Substitutions in a nanobody against a B30.2/SPRY domain

The target was a B30.2/SPRY domain-containing protein from a cartilaginous fish (Chondrichthyes).

Target sequence: MCTLSRSYLVPVSLTLDPNTAHHSLVLSEDLTSVSINTKKTLLLLNNPERFDQHPCVLCSEGFTWGKHYWEVEVGNKTDWDVGVTRESANRKGKLKLQPQKGYWAVGLTNGDTYNARQYSVIRTPSVKPTTIGVYLDYEGGLVSFYNADDMSVLYMHSGTFTEKLIPFMCTGSYSDRNAAPLKLRHLKL

Starting nanobody (VHH): QVQLQESGGGLVQAGGSLRLSCAASGSILGILYMGWYRQAPGKLRELVAAINSRGKTNYADSVKGRFTISRDNAKNTVYLQMNSLKAEDTAVYYCNARALTEVGLAEYWGQGTQVTVSS

The site on the target combined strand residues, including Y69, E71, Y135, Y146, M151 and R185, with loop residues such as L9, A148, D149, D150 and L187. Numbering runs sequentially along each chain, not by an antibody scheme.

All structures and binding outcomes here were computed, and none was measured. Each round made one substitution in the reference, meaning the best nanobody so far, and was compared with it.

Round 1. R98Y replaced a CDR3 arginine that lay against the target's M151 and hydrogen-bonded to its backbone. The predicted effect was neutral, and the reference stayed. Tyrosine kept the contact with M151 but lost the hydrogen bond, suggesting that this bond was dispensable or that the ring made up for it.

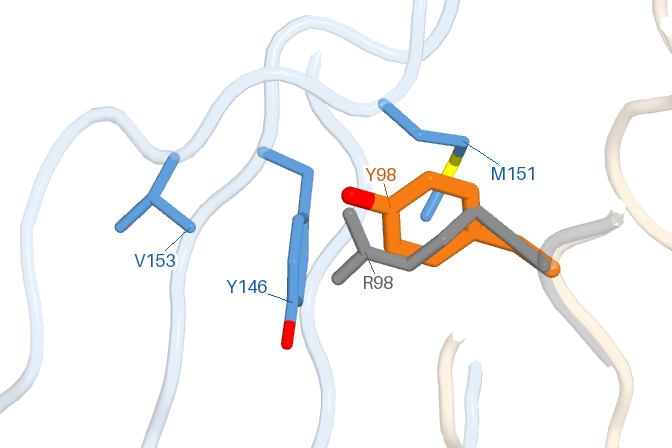
R98Y is shown near target Y146, M151 and V153, with the old side chain gray, the new one orange and target residues blue. Throughout, dashed lines are the polar contacts of just the one model drawn; a bond that most other predictions lack is treated as absent in the text.

Round 2. Y33L changed a CDR1 tyrosine that rested on the target's D150 and M151. The variant was more likely to bind, by the model, and became the reference. Leucine touched the same residues, so the contacts did not explain the gain. A smaller aliphatic side chain may simply have fitted better beside the methionine.

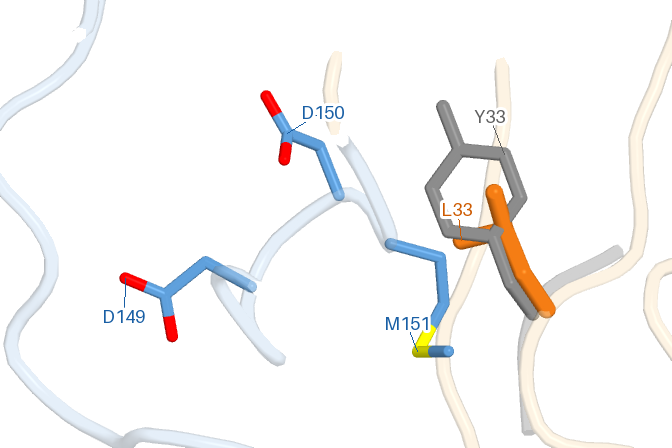
Y33L is shown with target D149, D150 and M151.

Round 3. R98E reversed the charge of the arginine that bonded to the backbone of target M151. This was expected to hurt badly and was discarded. The model could no longer place the nanobody reliably. Since uncharged tyrosine had been tolerated, the likely problem was the negative charge, perhaps repelled by the target's D149 and D150.

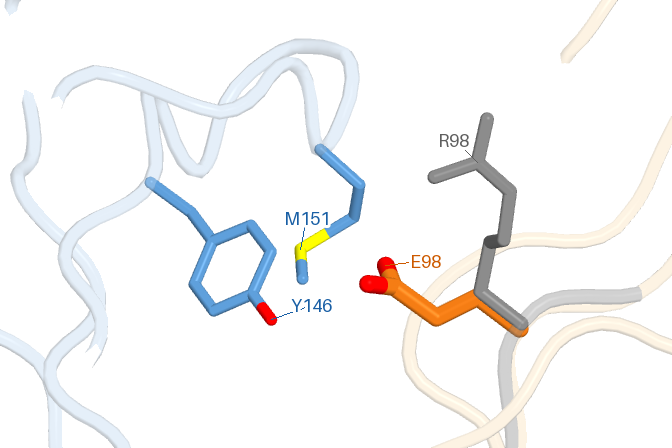
R98E, overlaid on the earlier design's pose, is shown with target Y146 and M151.

Round 4. R54Y altered a CDR2 arginine that formed salt bridges with target E71 and D149, touched T131, and pressed against the similarly charged R185. The predicted effect was positive, and Y54 joined L33 in the reference. Tyrosine lay against A148 and R185 and hydrogen-bonded to D149 and to the backbone of A148 and D149. Trading repulsion for a ring that could both pack and hydrogen-bond probably outweighed the lost salt bridges.

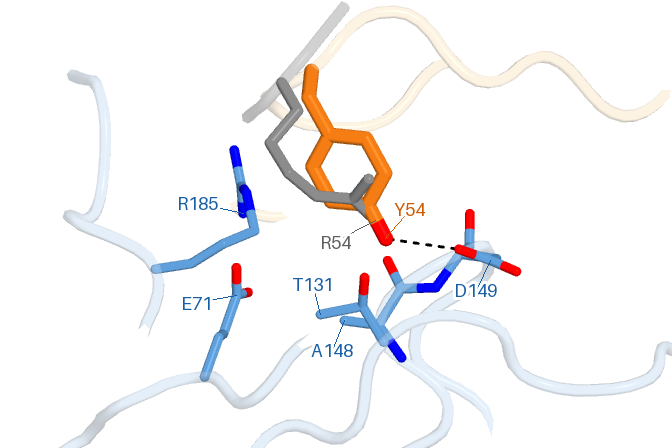
R54Y is shown among target E71, T131, A148, D149 and R185.

Round 5. L100R put a charge in place of a CDR3 leucine nestled against target L9 and Y69. By the model, the variant was much less likely to bind, and it was dropped. Arginine still reached Y69 but not L9, and the binder's L105 lost its backbone hydrogen bond to target Y135. A charged group was probably a poor match for this hydrophobic patch.

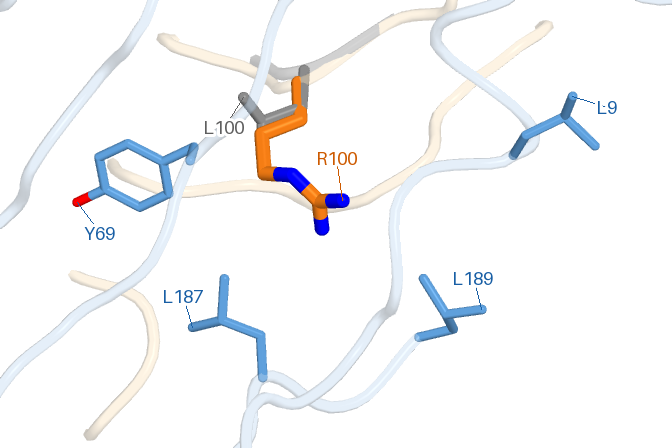
L100R is shown with target L9, Y69, L187 and L189.

Round 6. Y54G removed the ring that engaged target A148, D149 and R185. The substitution was expected to hurt, so Y54 stayed. Glycine only grazed R185. Although binder R98 gained contact with M151, binder N52 and L105 lost hydrogen bonds to D149 and Y135, respectively. Glycine also avoided repelling R185, so the tyrosine apparently contributed something beyond being uncharged.

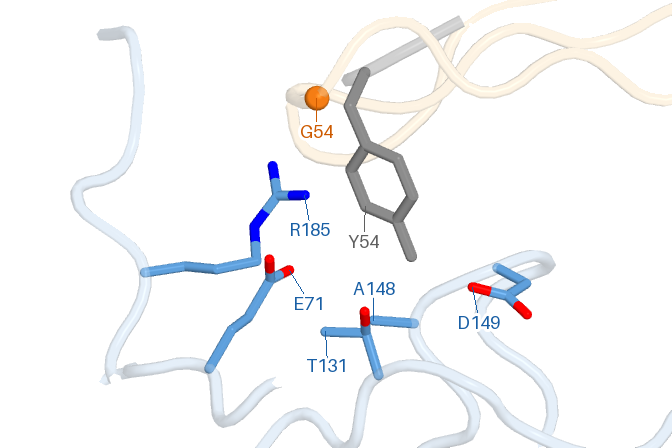
Y54G is shown among target E71, T131, A148, D149 and R185.

Round 7. G104F added a large ring at a CDR3 glycine that had only faint contact with target L9, K67 and Y135. The predicted effect was strongly negative, and glycine was retained. Phenylalanine lay against K67 and binder R98 against M151, while binder Y54 lost its packing with A148. The ring may have been too bulky, or the loop may have needed a backbone shape that glycine adopts easily.

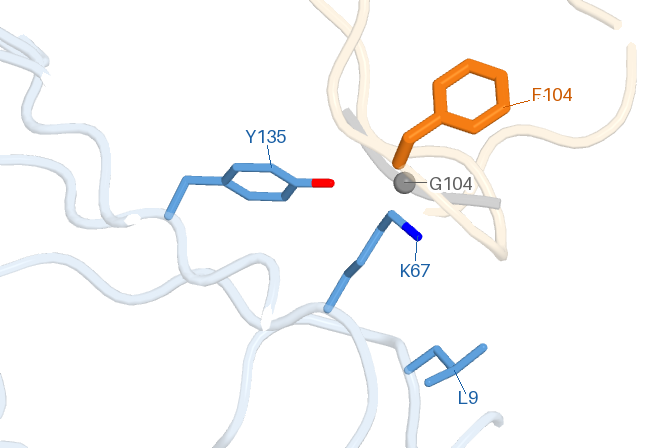
G104F is shown with target L9, K67 and Y135.

Round 8. L29I swapped a CDR1 leucine touching target L9 for its isomer. The variant was about as likely to bind, by the model, and the reference stood. Isoleucine kept L9 and also reached target P11. This position seemed to accept either shape, and an extra contact did not amount to a better design.

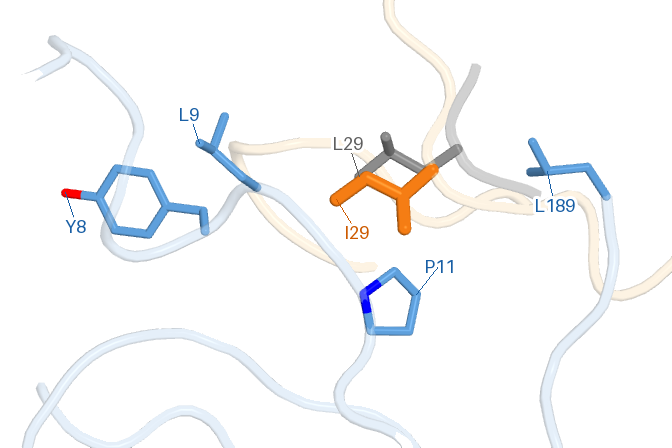
L29I is shown with target Y8, L9, P11 and L189.

Round 9. L32I made the same swap at a CDR1 leucine seated against target Y69, M151 and L187. It was expected to hurt and was not kept. Isoleucine had the same neighbors, but CDR2 changed partners. Binder S53 and Y54 gained contacts with target K188 and H186, respectively, while N52 lost its hydrogen bonds to A148 and D149, and Y54 its packing with A148. Branching closer to the backbone may have nudged the nanobody away from that loop.

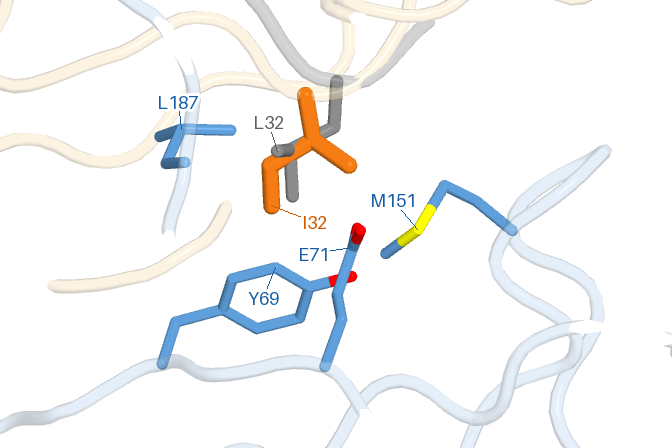
L32I is shown with target Y69, E71, M151 and L187.

Round 10. L105F enlarged a CDR3 leucine that sat against target Y135 and Y146 and bonded to Y135 through its backbone. No real change in binding was predicted, and leucine remained. Phenylalanine preserved these interactions and extended to M151. The aromatic surface apparently had room for either hydrophobic residue.

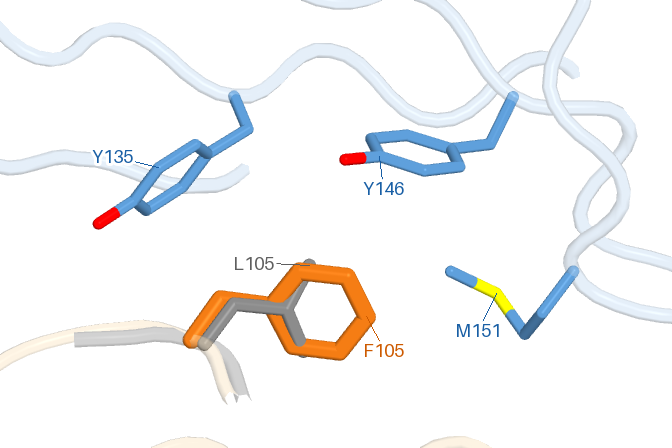
L105F is shown with target Y135, Y146 and M151.

Round 11. E102G stripped the side chain from a CDR3 glutamate that only brushed target S7, Y8 and L9. The predicted effect was neutral, leaving the reference unchanged. Glycine had just a marginal contact with Y8. The glutamate had probably been contributing little in either direction.

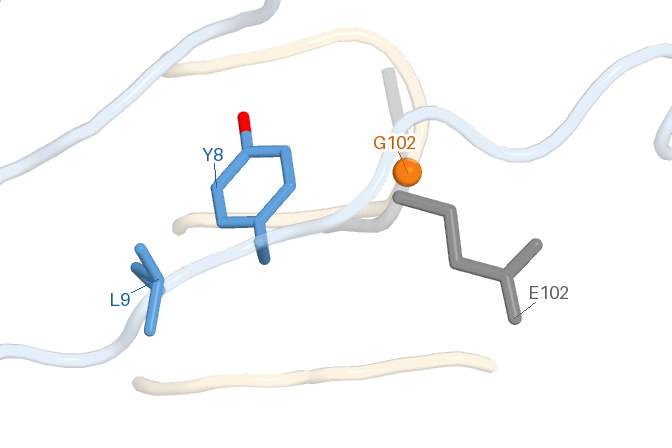
E102G is shown beside target Y8 and L9.

Round 12. L100W introduced a bulky aromatic residue where leucine met target L9 and Y69. The variant was less likely to bind, by the model, and was set aside. Tryptophan spread across P11, K67, H68, Y69 and Y135 but gave up L9, and binder Y54 lost its packing with A148. Fit seemed to matter more here than the breadth of contact.

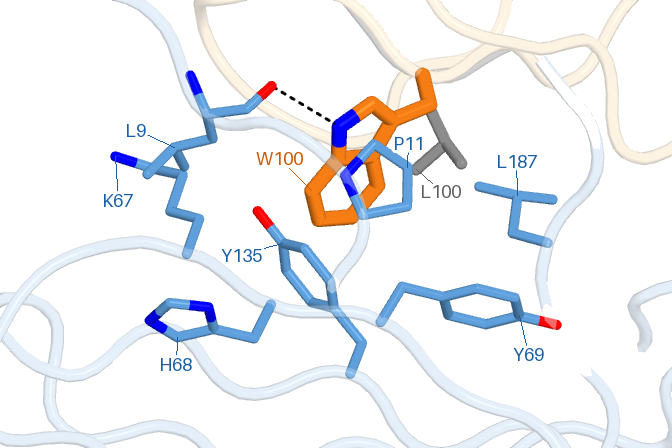
L100W is shown with target L9, P11, K67, H68, Y69, Y135 and L187.

Round 13. Y54N put a small polar residue in place of the tyrosine spanning target A148, D149 and R185. The predicted effect was negative, and tyrosine was kept. Asparagine hydrogen-bonded to R185 but no longer engaged A148 or D149. Like glycine, it was probably too short to connect the two parts of the site.

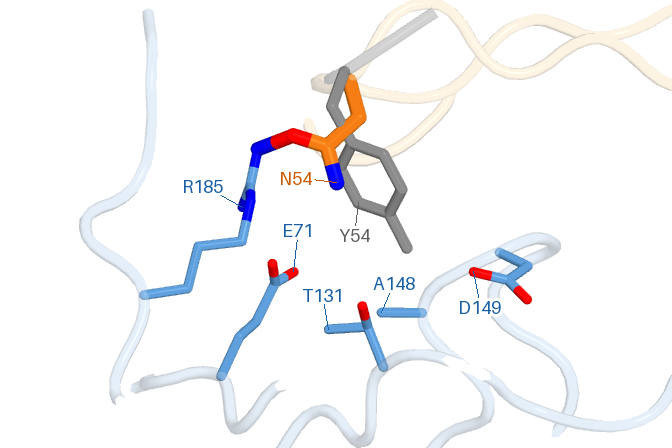
Y54N is shown among target E71, T131, A148, D149 and R185.

Round 14. K56S shortened a CDR2 lysine that formed a salt bridge with target D149. It was expected to hurt greatly, so the lysine stayed. Serine scarcely reached D149, and binder Y54 lost its packing with A148. The charge pair probably helped hold CDR2 against this acidic loop.

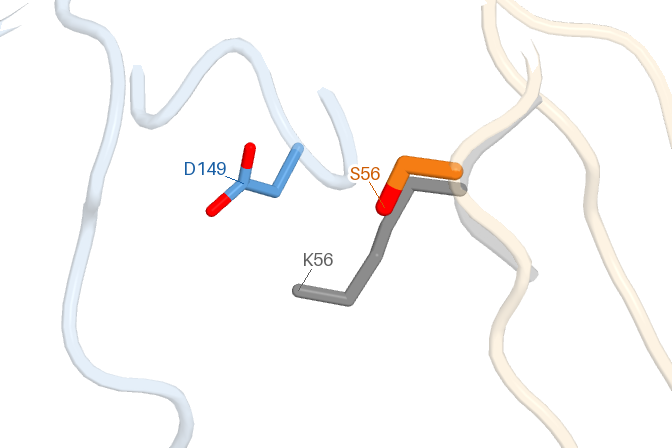
K56S is shown beside target D149.

Round 15. N52W replaced a CDR2 asparagine that lay against target D149 and hydrogen-bonded to the backbone of A148 and D149. By the model, binding became far less likely, and the substitution was rejected. No dependable binding arrangement emerged. Tryptophan presumably could neither fit the space nor reproduce the amide's hydrogen bonds.

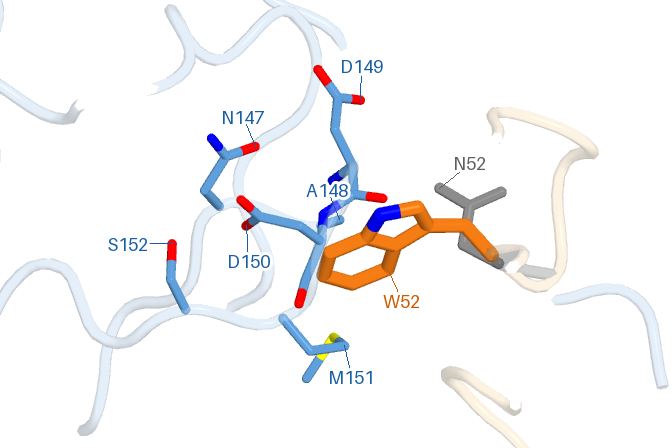
N52W, overlaid on the earlier design's pose, is shown with target residues N147 through S152.

Round 16. L100G deleted the side chain that contacted target L9 and Y69. The predicted effect was strongly negative, and L100 remained. Glycine hardly met L9, and binder L105 lost its backbone hydrogen bond to Y135, although binder L29 picked up target Y8. Arginine, tryptophan and glycine had all given up close contact with L9, suggesting that the patch suited a medium-sized hydrophobic residue.

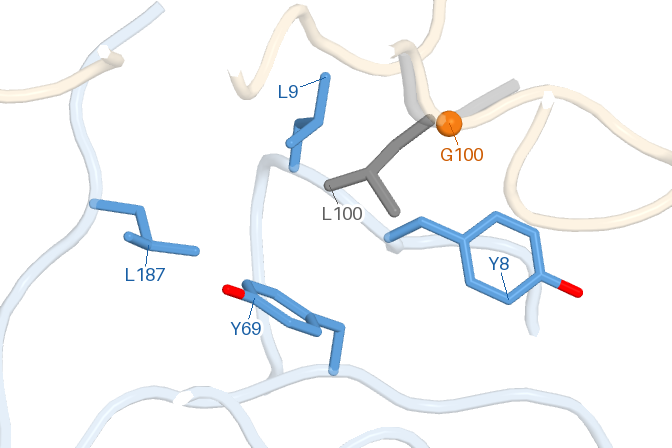
L100G is shown with target Y8, L9, Y69 and L187.

Round 17. E102Y placed a ring at the glutamate that skimmed target S7, Y8 and L9. This was expected to help, and it entered the reference alongside L33 and Y54. The backbone of Y102 hydrogen-bonded to the backbone of L9. Glycine had removed the charge without benefit, so tyrosine may have acted by favoring a loop shape that allowed this bond.

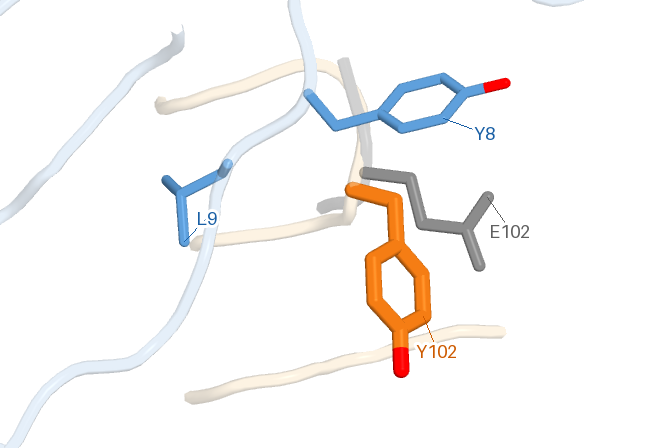
E102Y is shown beside target Y8 and L9.

Round 18. L32I was tried again, now with Y102 present, at the leucine contacting target Y69, M151 and L187. The variant was much less likely to bind, by the model, and was not adopted. Isoleucine retained those neighbors, and binder L100 gained contact with Y135. However, binder N52 and Y54 lost hydrogen bonds to the D149 backbone, and Y54 its packing with A148. As in round 9, the shape at position 32 seemed to influence how CDR2 sat.

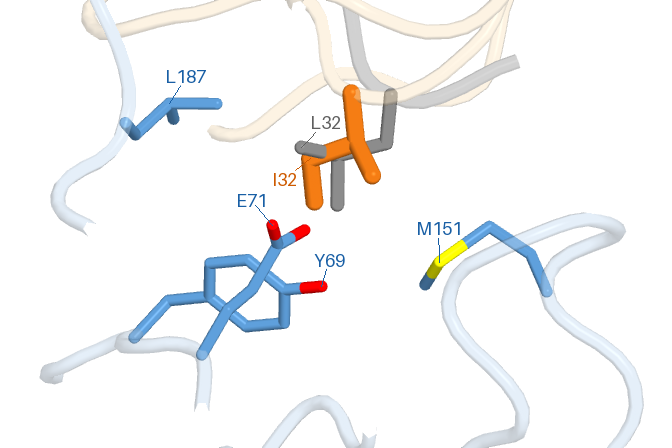
L32I is shown in the Y102 background with target Y69, E71, M151 and L187.

The best design overall was the round 17 nanobody, carrying Y33L + R54Y + E102Y. It was far more likely to bind than the starting design, by the model, and its interface was predicted with confidence.

Final nanobody: QVQLQESGGGLVQAGGSLRLSCAASGSILGILLMGWYRQAPGKLRELVAAINSYGKTNYADSVKGRFTISRDNAKNTVYLQMNSLKAEDTAVYYCNARALTYVGLAEYWGQGTQVTVSS

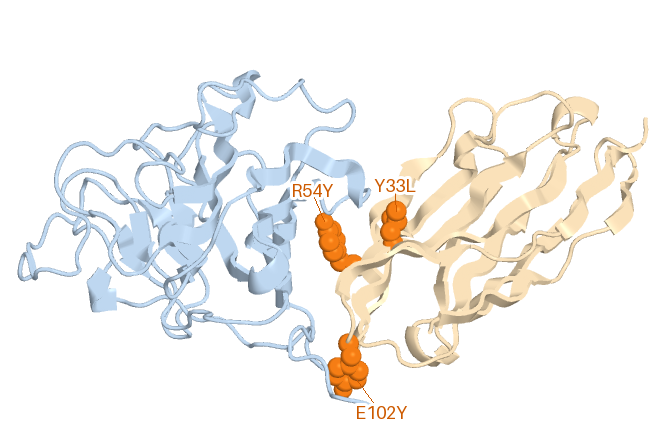
The whole final complex is shown with the target pale blue, the binder pale orange and side chains that differ from the start as orange spheres.

Against this target, the predictions favored a CDR2 that gripped the loop at A148 and D149. That meant a compact hydrogen-bonding asparagine at binder position 52, a lysine at 56 to pair with D149, and a tyrosine at 54 reaching from that loop to R185. On the hydrophobic surface, they favored leucine at binder position 32 against Y69, M151 and L187, at 33 against D150 and M151, and at 100 against L9 and Y69.

In CDR3, the predictions also favored tyrosine at 102, glycine at 104, and leucine or phenylalanine at 105 against target Y135 and Y146. The backbones of binder Y102, V103 and L105 hydrogen-bonded to target L9, K67 and Y135, respectively. Binder position 29 accepted leucine or isoleucine, and 98 accepted arginine or tyrosine.

The choices to avoid, by the same predictions, were a negative charge at binder position 98, bulky rings at 52 or 104, isoleucine at 32, arginine at 54 beside target R185, short side chains at 54 or 56, and a charged, oversized or absent side chain at 100.